Designing a minibinder against a DUF1016 N-terminal domain-containing protein

The target is a DUF1016 N-terminal domain-containing protein from Prevotellaceae.

Target sequence: MSRQSLIQDLRQIIEQARVRVTATANYAQTMMYWHIGERINREVHDSQRAEYGKQIVSQVATQLQEEYGKKGFETRSIRRMMQFANFFADEQIVAQAARKLSWSHFIEVLPLKDDLQREFYITTEGDG

Starting minibinder: NKVIEMLESIMEILSILLKKEVNSHNVRQFKFFLKIFILILKRAKKSGDLSEEEIEILEKKQKHLEKAFKILEKEFKKKEEEKKQ

Every structure and every change in binding described here is a computational prediction, unconfirmed by measurement.

The first candidate changes the binder's glutamine 29 and phenylalanine 32 to tryptophan, and predicted engagement of the target wanes sharply. Both sit on helix 2, where Gln29 rests against target Phe88 and Phe32 lies among target Phe87, Phe88, Phe106, Val109 and Leu110. The variant cannot be placed reliably, perhaps because the indole rings crowd this hydrophobic patch. The starting sequence remains the working design.

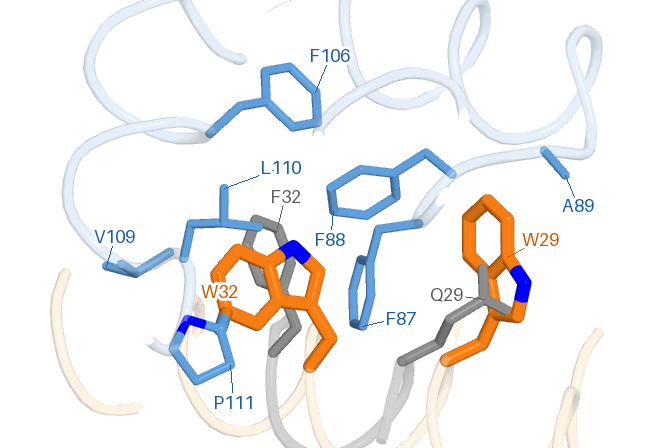
Glutamine 29 and phenylalanine 32 to tryptophan near target Phe87, Phe88 and Val109, with old side chains gray, new ones orange and target residues blue. Throughout, dashed lines are the polar contacts of just the one model drawn; the text counts only contacts that most of the models share.

Introduce phenylalanine 33 to tryptophan and what you get is a decline in predicted binding. From helix 2, Phe33 reaches target Phe88, Ile93, Ala97 and Phe106. With tryptophan the binder docks differently, giving up Ile93 and Phe106 for Leu101, which suggests that the original pocket is too small for the larger ring.

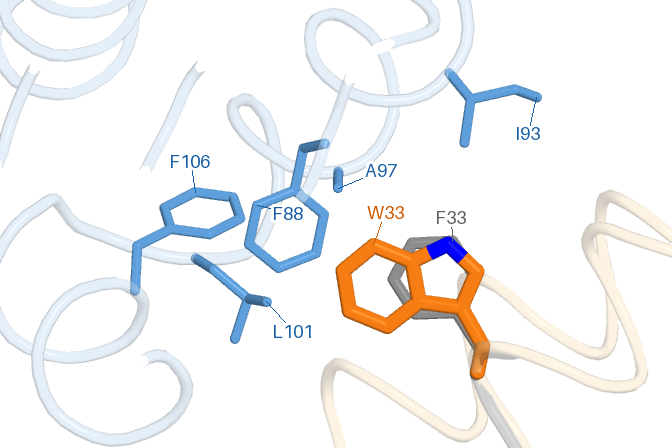
Phenylalanine 33 to tryptophan among target Phe88, Ala97 and Leu101, with the old binder overlaid on the new pose.

Against this target, serine 9 to aspartate, isoleucine 16 to asparagine and arginine 43 to histidine together compute as strongly unfavorable. On helix 1, Ser9 leans on target Lys100 and Ile16 grazes target Gln96, while Arg43 on helix 2 forms a salt bridge with target Glu108. No convincing complex emerges, and the effects of the three substitutions cannot be separated.

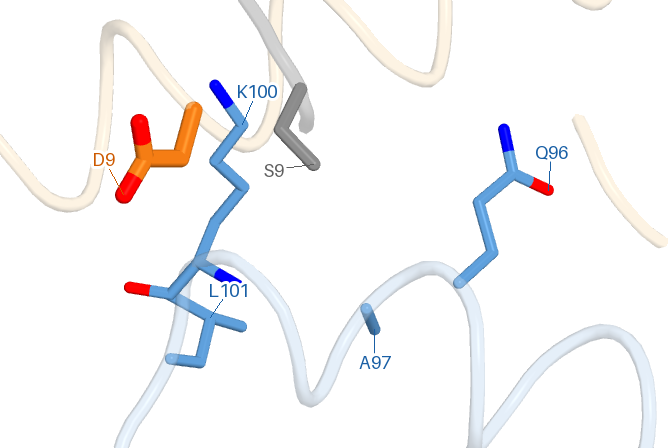
Serine 9 to aspartate beside target Gln96, Ala97 and Lys100.

Methionine 6 to glutamine with lysine 77 to arginine is favorable for predicted binding. Met6 on helix 1 lies against target Lys100, Leu101 and His105. Glutamine lets go of His105, but its amide adds a hydrogen bond to the Lys100 backbone. Position 77 on helix 3 makes no lasting target contact in either form, so Gln6 is the likelier cause, though it is not tested alone. Both substitutions enter the working design.

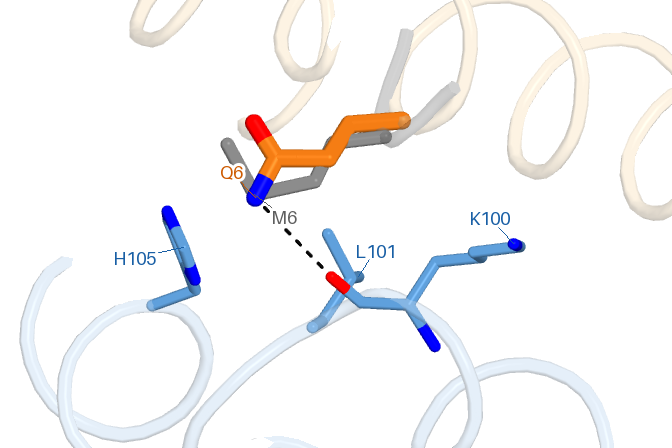
Methionine 6 to glutamine beside target Lys100, Leu101 and His105.

Predicted affinity after glutamine 6 to aspartate and isoleucine 36 to leucine stands far below that of the working design. The shorter Asp6 retains only target Leu101, and position 36 on helix 2 trades target Leu101 for His105 while keeping Val109. The binder shifts, breaking Glu5's salt bridge to target Lys100 and pulling Ile13 off target Gln96 and Phe33 off target Ile93.

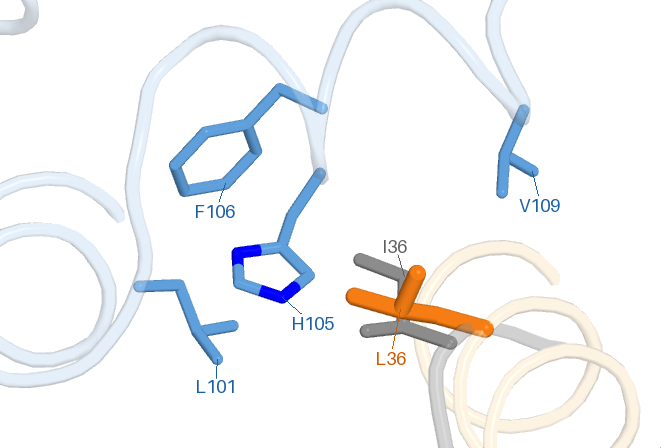
Isoleucine 36 to leucine among target Leu101, His105, Phe106 and Val109.

With isoleucine 10 to tyrosine and phenylalanine 32 to methionine, modelled engagement falls steeply. Ile10 on helix 1 normally meets target Leu101, and Phe32 covers the patch around target Phe87 and Phe88. Tyrosine may be too bulky, or methionine too flexible, but the variant yields no dependable structure to check.

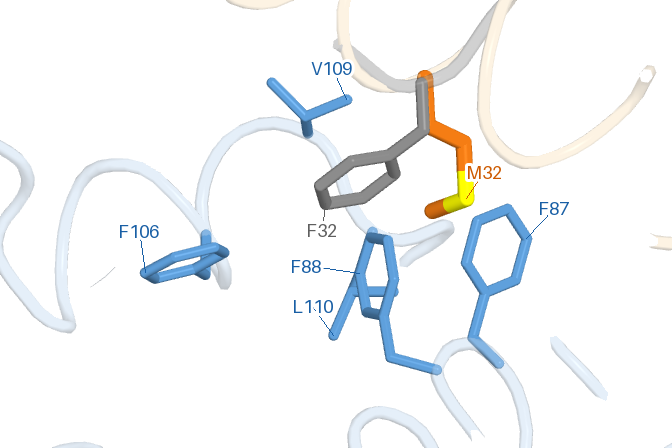
Phenylalanine 32 to methionine, overlaid on the earlier pose, near target Phe87, Phe88 and Val109.

Introduce glutamine 6 to glutamate alone and you get a large decline in predicted binding. Contact with target Leu101 survives, but both the packing against target Lys100 and the backbone hydrogen bond disappear. The side chains are nearly identical in shape, so chemistry is the likely reason: an amide can donate a hydrogen bond to a backbone carbonyl, whereas a carboxylate cannot and is also costly to bury.

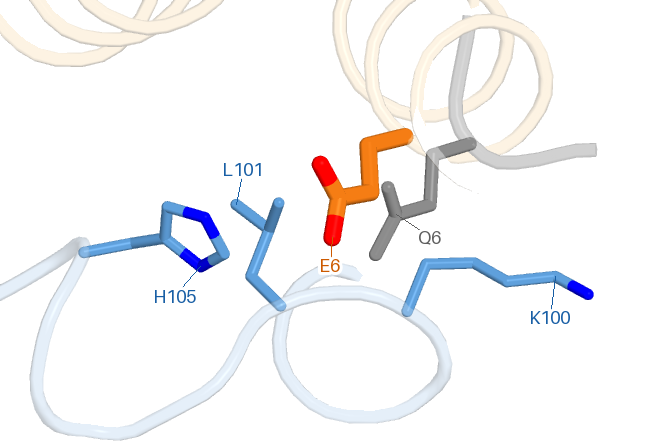
Glutamine 6 to glutamate beside target Lys100, Leu101 and His105.

Against the target, glutamate 12 to glutamine has essentially no predicted effect. Either side chain only brushes target Gln96 from helix 1, so the charge here seems to matter little. Binder Phe32 picks up target Pro111 without evident benefit, and the working design keeps Glu12.

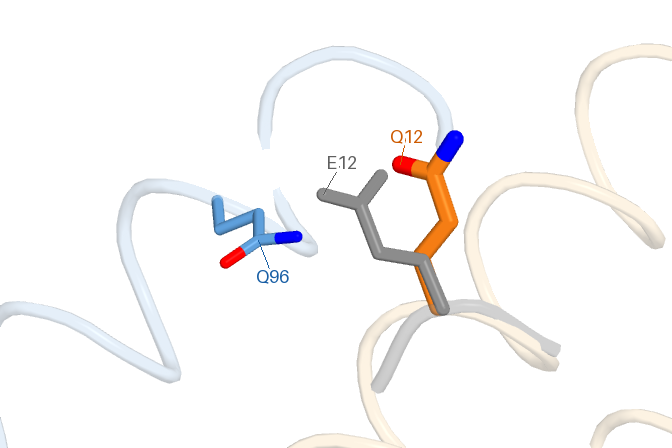
Glutamate 12 to glutamine beside target Gln96.

Isoleucine 13 to arginine with serine 24 to histidine is highly unfavorable for predicted binding. Ile13 on helix 1 sits against target Gln96 and Ala97, whereas Ser24 on helix 2 hardly reaches target Asp127. The variant finds no clear docking position. A long, charged side chain in the packed site is the more natural suspect, although the histidine may contribute.

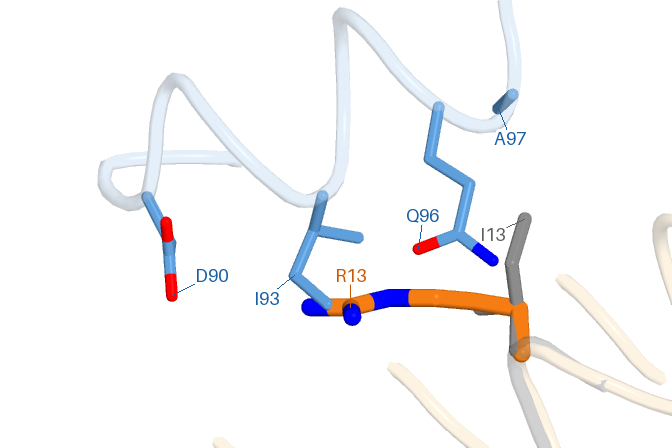
Isoleucine 13 to arginine, overlaid on the earlier pose, near target Ile93, Gln96 and Ala97.

After glutamine 6 to leucine, phenylalanine 33 to valine and arginine 43 to tyrosine, computed affinity stands far below the working design's. There is no trustworthy complex to inspect, but each substitution plausibly costs something. Leucine's side chain cannot hydrogen-bond to target Lys100, valine would fill less of the pocket between target Phe88 and Phe106, and tyrosine has no charge to pair with target Glu108.

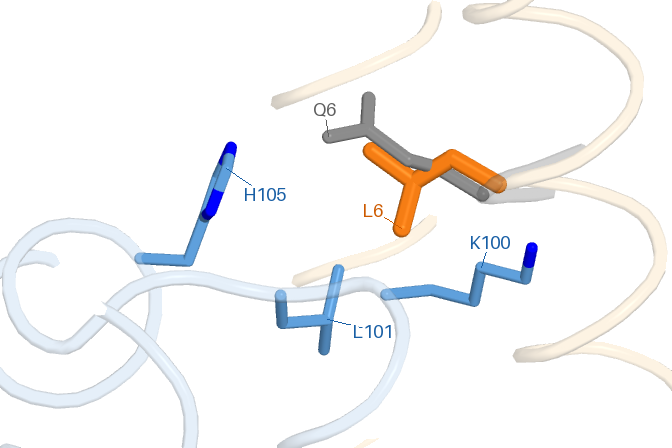
Glutamine 6 to leucine, overlaid on the earlier pose, beside target Lys100 and Leu101.

With glutamate 5 to aspartate, glutamine 29 to valine and isoleucine 40 to tyrosine, predicted engagement weakens. On helix 2, Val29 and Tyr40 keep their predecessors' partners, target Phe88 and His105. On helix 1, Asp5 loses the salt bridge to target Lys100, perhaps for lack of reach. The binder shifts, bringing Leu17 onto target Ile93 and His25 to target Ala89 and Asp90, while Gln6 comes away from target Lys100 and Leu101.

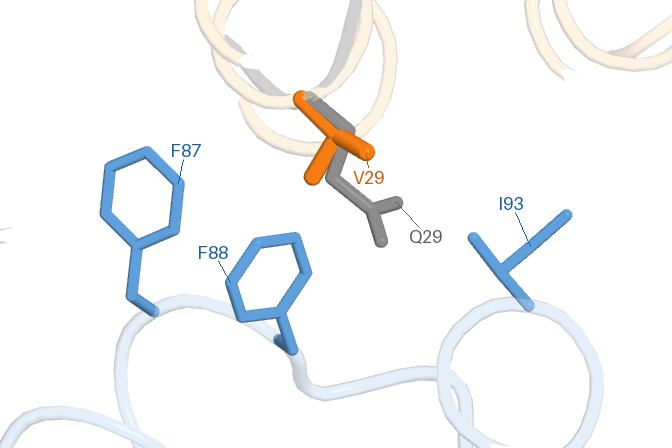
Glutamine 29 to valine near target Phe87, Phe88 and Ile93, with the old binder overlaid on the new pose.

Introduce leucine 39 to tyrosine and the result is an improvement in predicted binding. Both side chains lie against target Glu108 from helix 2, so the local contact does not explain the gain. It may come from adjustments along the helix: Gln29 now hydrogen-bonds to the backbone of target Asp90, and Ile36 reaches target Phe88 and Phe106. Meanwhile Phe32 leaves target Phe106 and Leu110, and Arg43 loses its salt bridge. Tyr39 joins the working design.

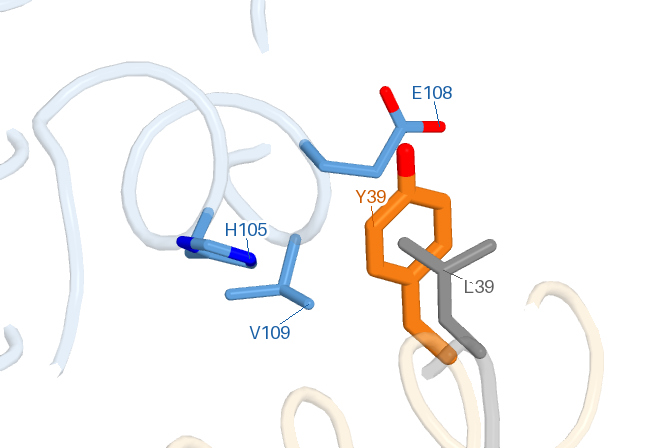
Leucine 39 to tyrosine beside target His105, Glu108 and Val109.

For glutamate 5 to isoleucine, glutamine 6 to lysine and lysine 35 to isoleucine, the prediction against the target is strongly unfavorable. Glu5 and Gln6 normally hold target Lys100, and Lys35 on helix 2 rests on target Val109. The variant's placement is too uncertain to read, but removing an acid and adding a positive charge beside Lys100 could turn attraction into repulsion.

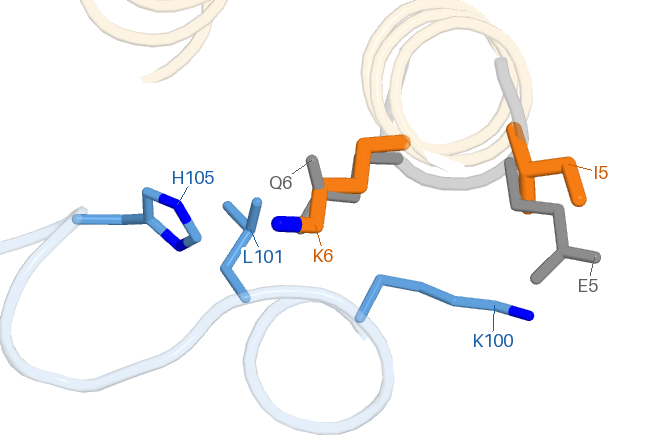
Glutamine 6 to lysine and glutamate 5 to isoleucine near target Lys100, Leu101 and His105.

Combining glutamate 12 to aspartate, leucine 17 to arginine and tyrosine 39 to histidine is unfavorable for modelled binding. Asp12 loses a faint contact with target Gln96, Arg17 on helix 1 still meets target Ile93, and His39 adds a hydrogen bond to target Glu108. The binder moves, restoring the earlier contacts of Phe32 and Arg43. However, Lys20 and Gln29 release target Asp90 and Phe33 leaves target Phe106, losses that may outweigh those gains.

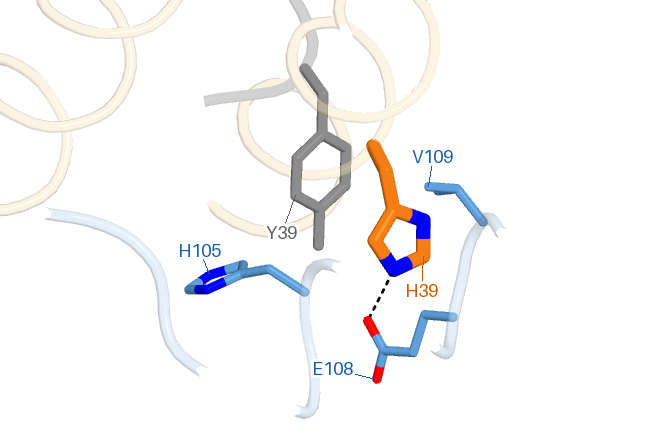
Tyrosine 39 to histidine beside target His105, Glu108 and Val109.

Expected affinity after lysine 20 to asparagine, serine 24 to threonine and arginine 28 to asparagine stands below that of the working design. Lys20, in the loop after helix 1, forms a salt bridge with target Asp90 and lies on Ile93, which Asn20 merely grazes. Thr24 loses a marginal contact with target Gly126. Arg28 on helix 2 rests on target Phe87 and hydrogen-bonds to Asn86, Glu125 and Gly126, whereas Asn28 only skims target Tyr121 and Ile122. The binder shifts toward target residues 120 to 122, apparently without making up for the long, basic side chains.

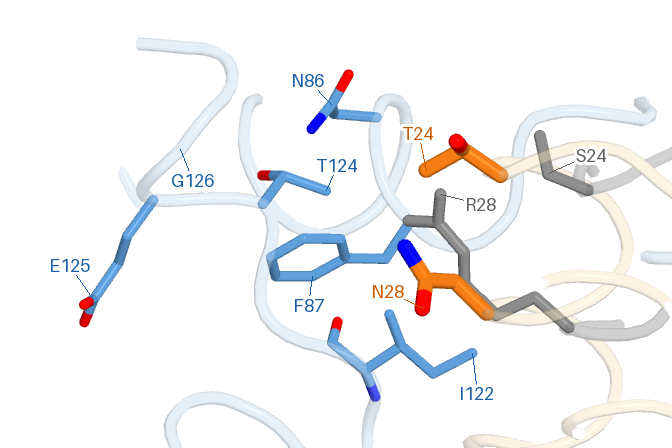
Arginine 28 to asparagine and serine 24 to threonine near target Asn86, Phe87, Glu125 and Gly126.

With isoleucine 13 to valine, phenylalanine 32 to leucine and tyrosine 39 to lysine, predicted engagement intensifies. Val13 keeps target Gln96 and Ala97 and adds Ile93, which binder Ile16 now reaches too. Leu32 retains target Phe87, Phe88 and Val109 but drops Pro111. Lys39 lies along target Glu108 and Val109, and Arg43 regains its salt bridge. Smaller hydrophobic side chains may let the helices seat better, and lysine should suit an acidic neighbor, but no single substitution can be credited. All three are kept.

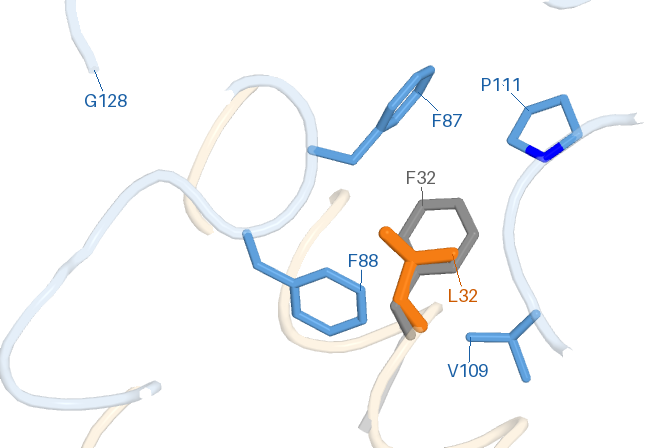
Phenylalanine 32 to leucine among target Phe87, Phe88, Val109 and Pro111.

This candidate is the best overall and is predicted to bind far better than the starting design. It differs from the start at Gln6, Val13, Leu32, Lys39 and Arg77.

Final design: NKVIEQLESIMEVLSILLKKEVNSHNVRQFKLFLKIFIKILKRAKKSGDLSEEEIEILEKKQKHLEKAFKILEKEFRKKEEEKKQ

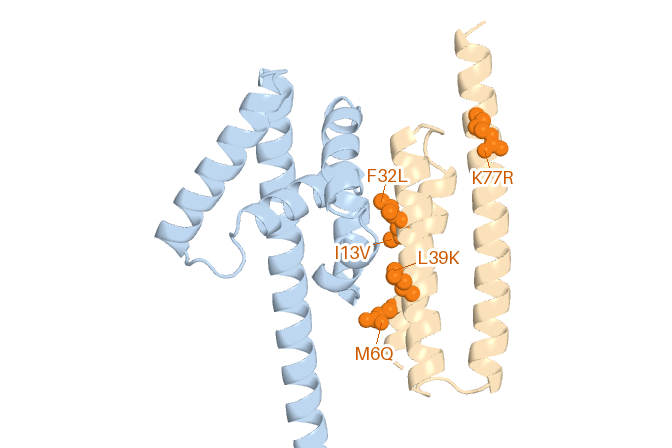
The final complex, with the target pale blue, the binder pale orange and side chains that differ from the start as orange spheres.

The predictions favor a binder with a closely fitted hydrophobic center. On helix 1, Ile10 meets target Leu101, while Val13, Ile16 and Leu17 gather around target Ile93. On helix 2, Leu32, Phe33 and Ile36 cover target Phe87, Phe88, Phe106 and Val109, with Ile40 against target His105. Position 32 need not be aromatic, and position 33 prefers phenylalanine to tryptophan.

Around that center, they favor matched polar groups: glutamines at 6 and 29 for the backbones of target Lys100 and Asp90, Glu5 and Lys20 for those same residues' charges, and Arg28 over target Phe87. Near target Glu108, tyrosine or lysine serves at position 39, and the Arg43 salt bridge appears dispensable in at least one setting.

The clearest things to avoid are an acid at position 6 and tryptophan at 33. Larger side chains at 10, 13, 29 and 32, and shorter ones at 5, 20 and 28, also look unpromising, though that evidence comes only from combined substitutions.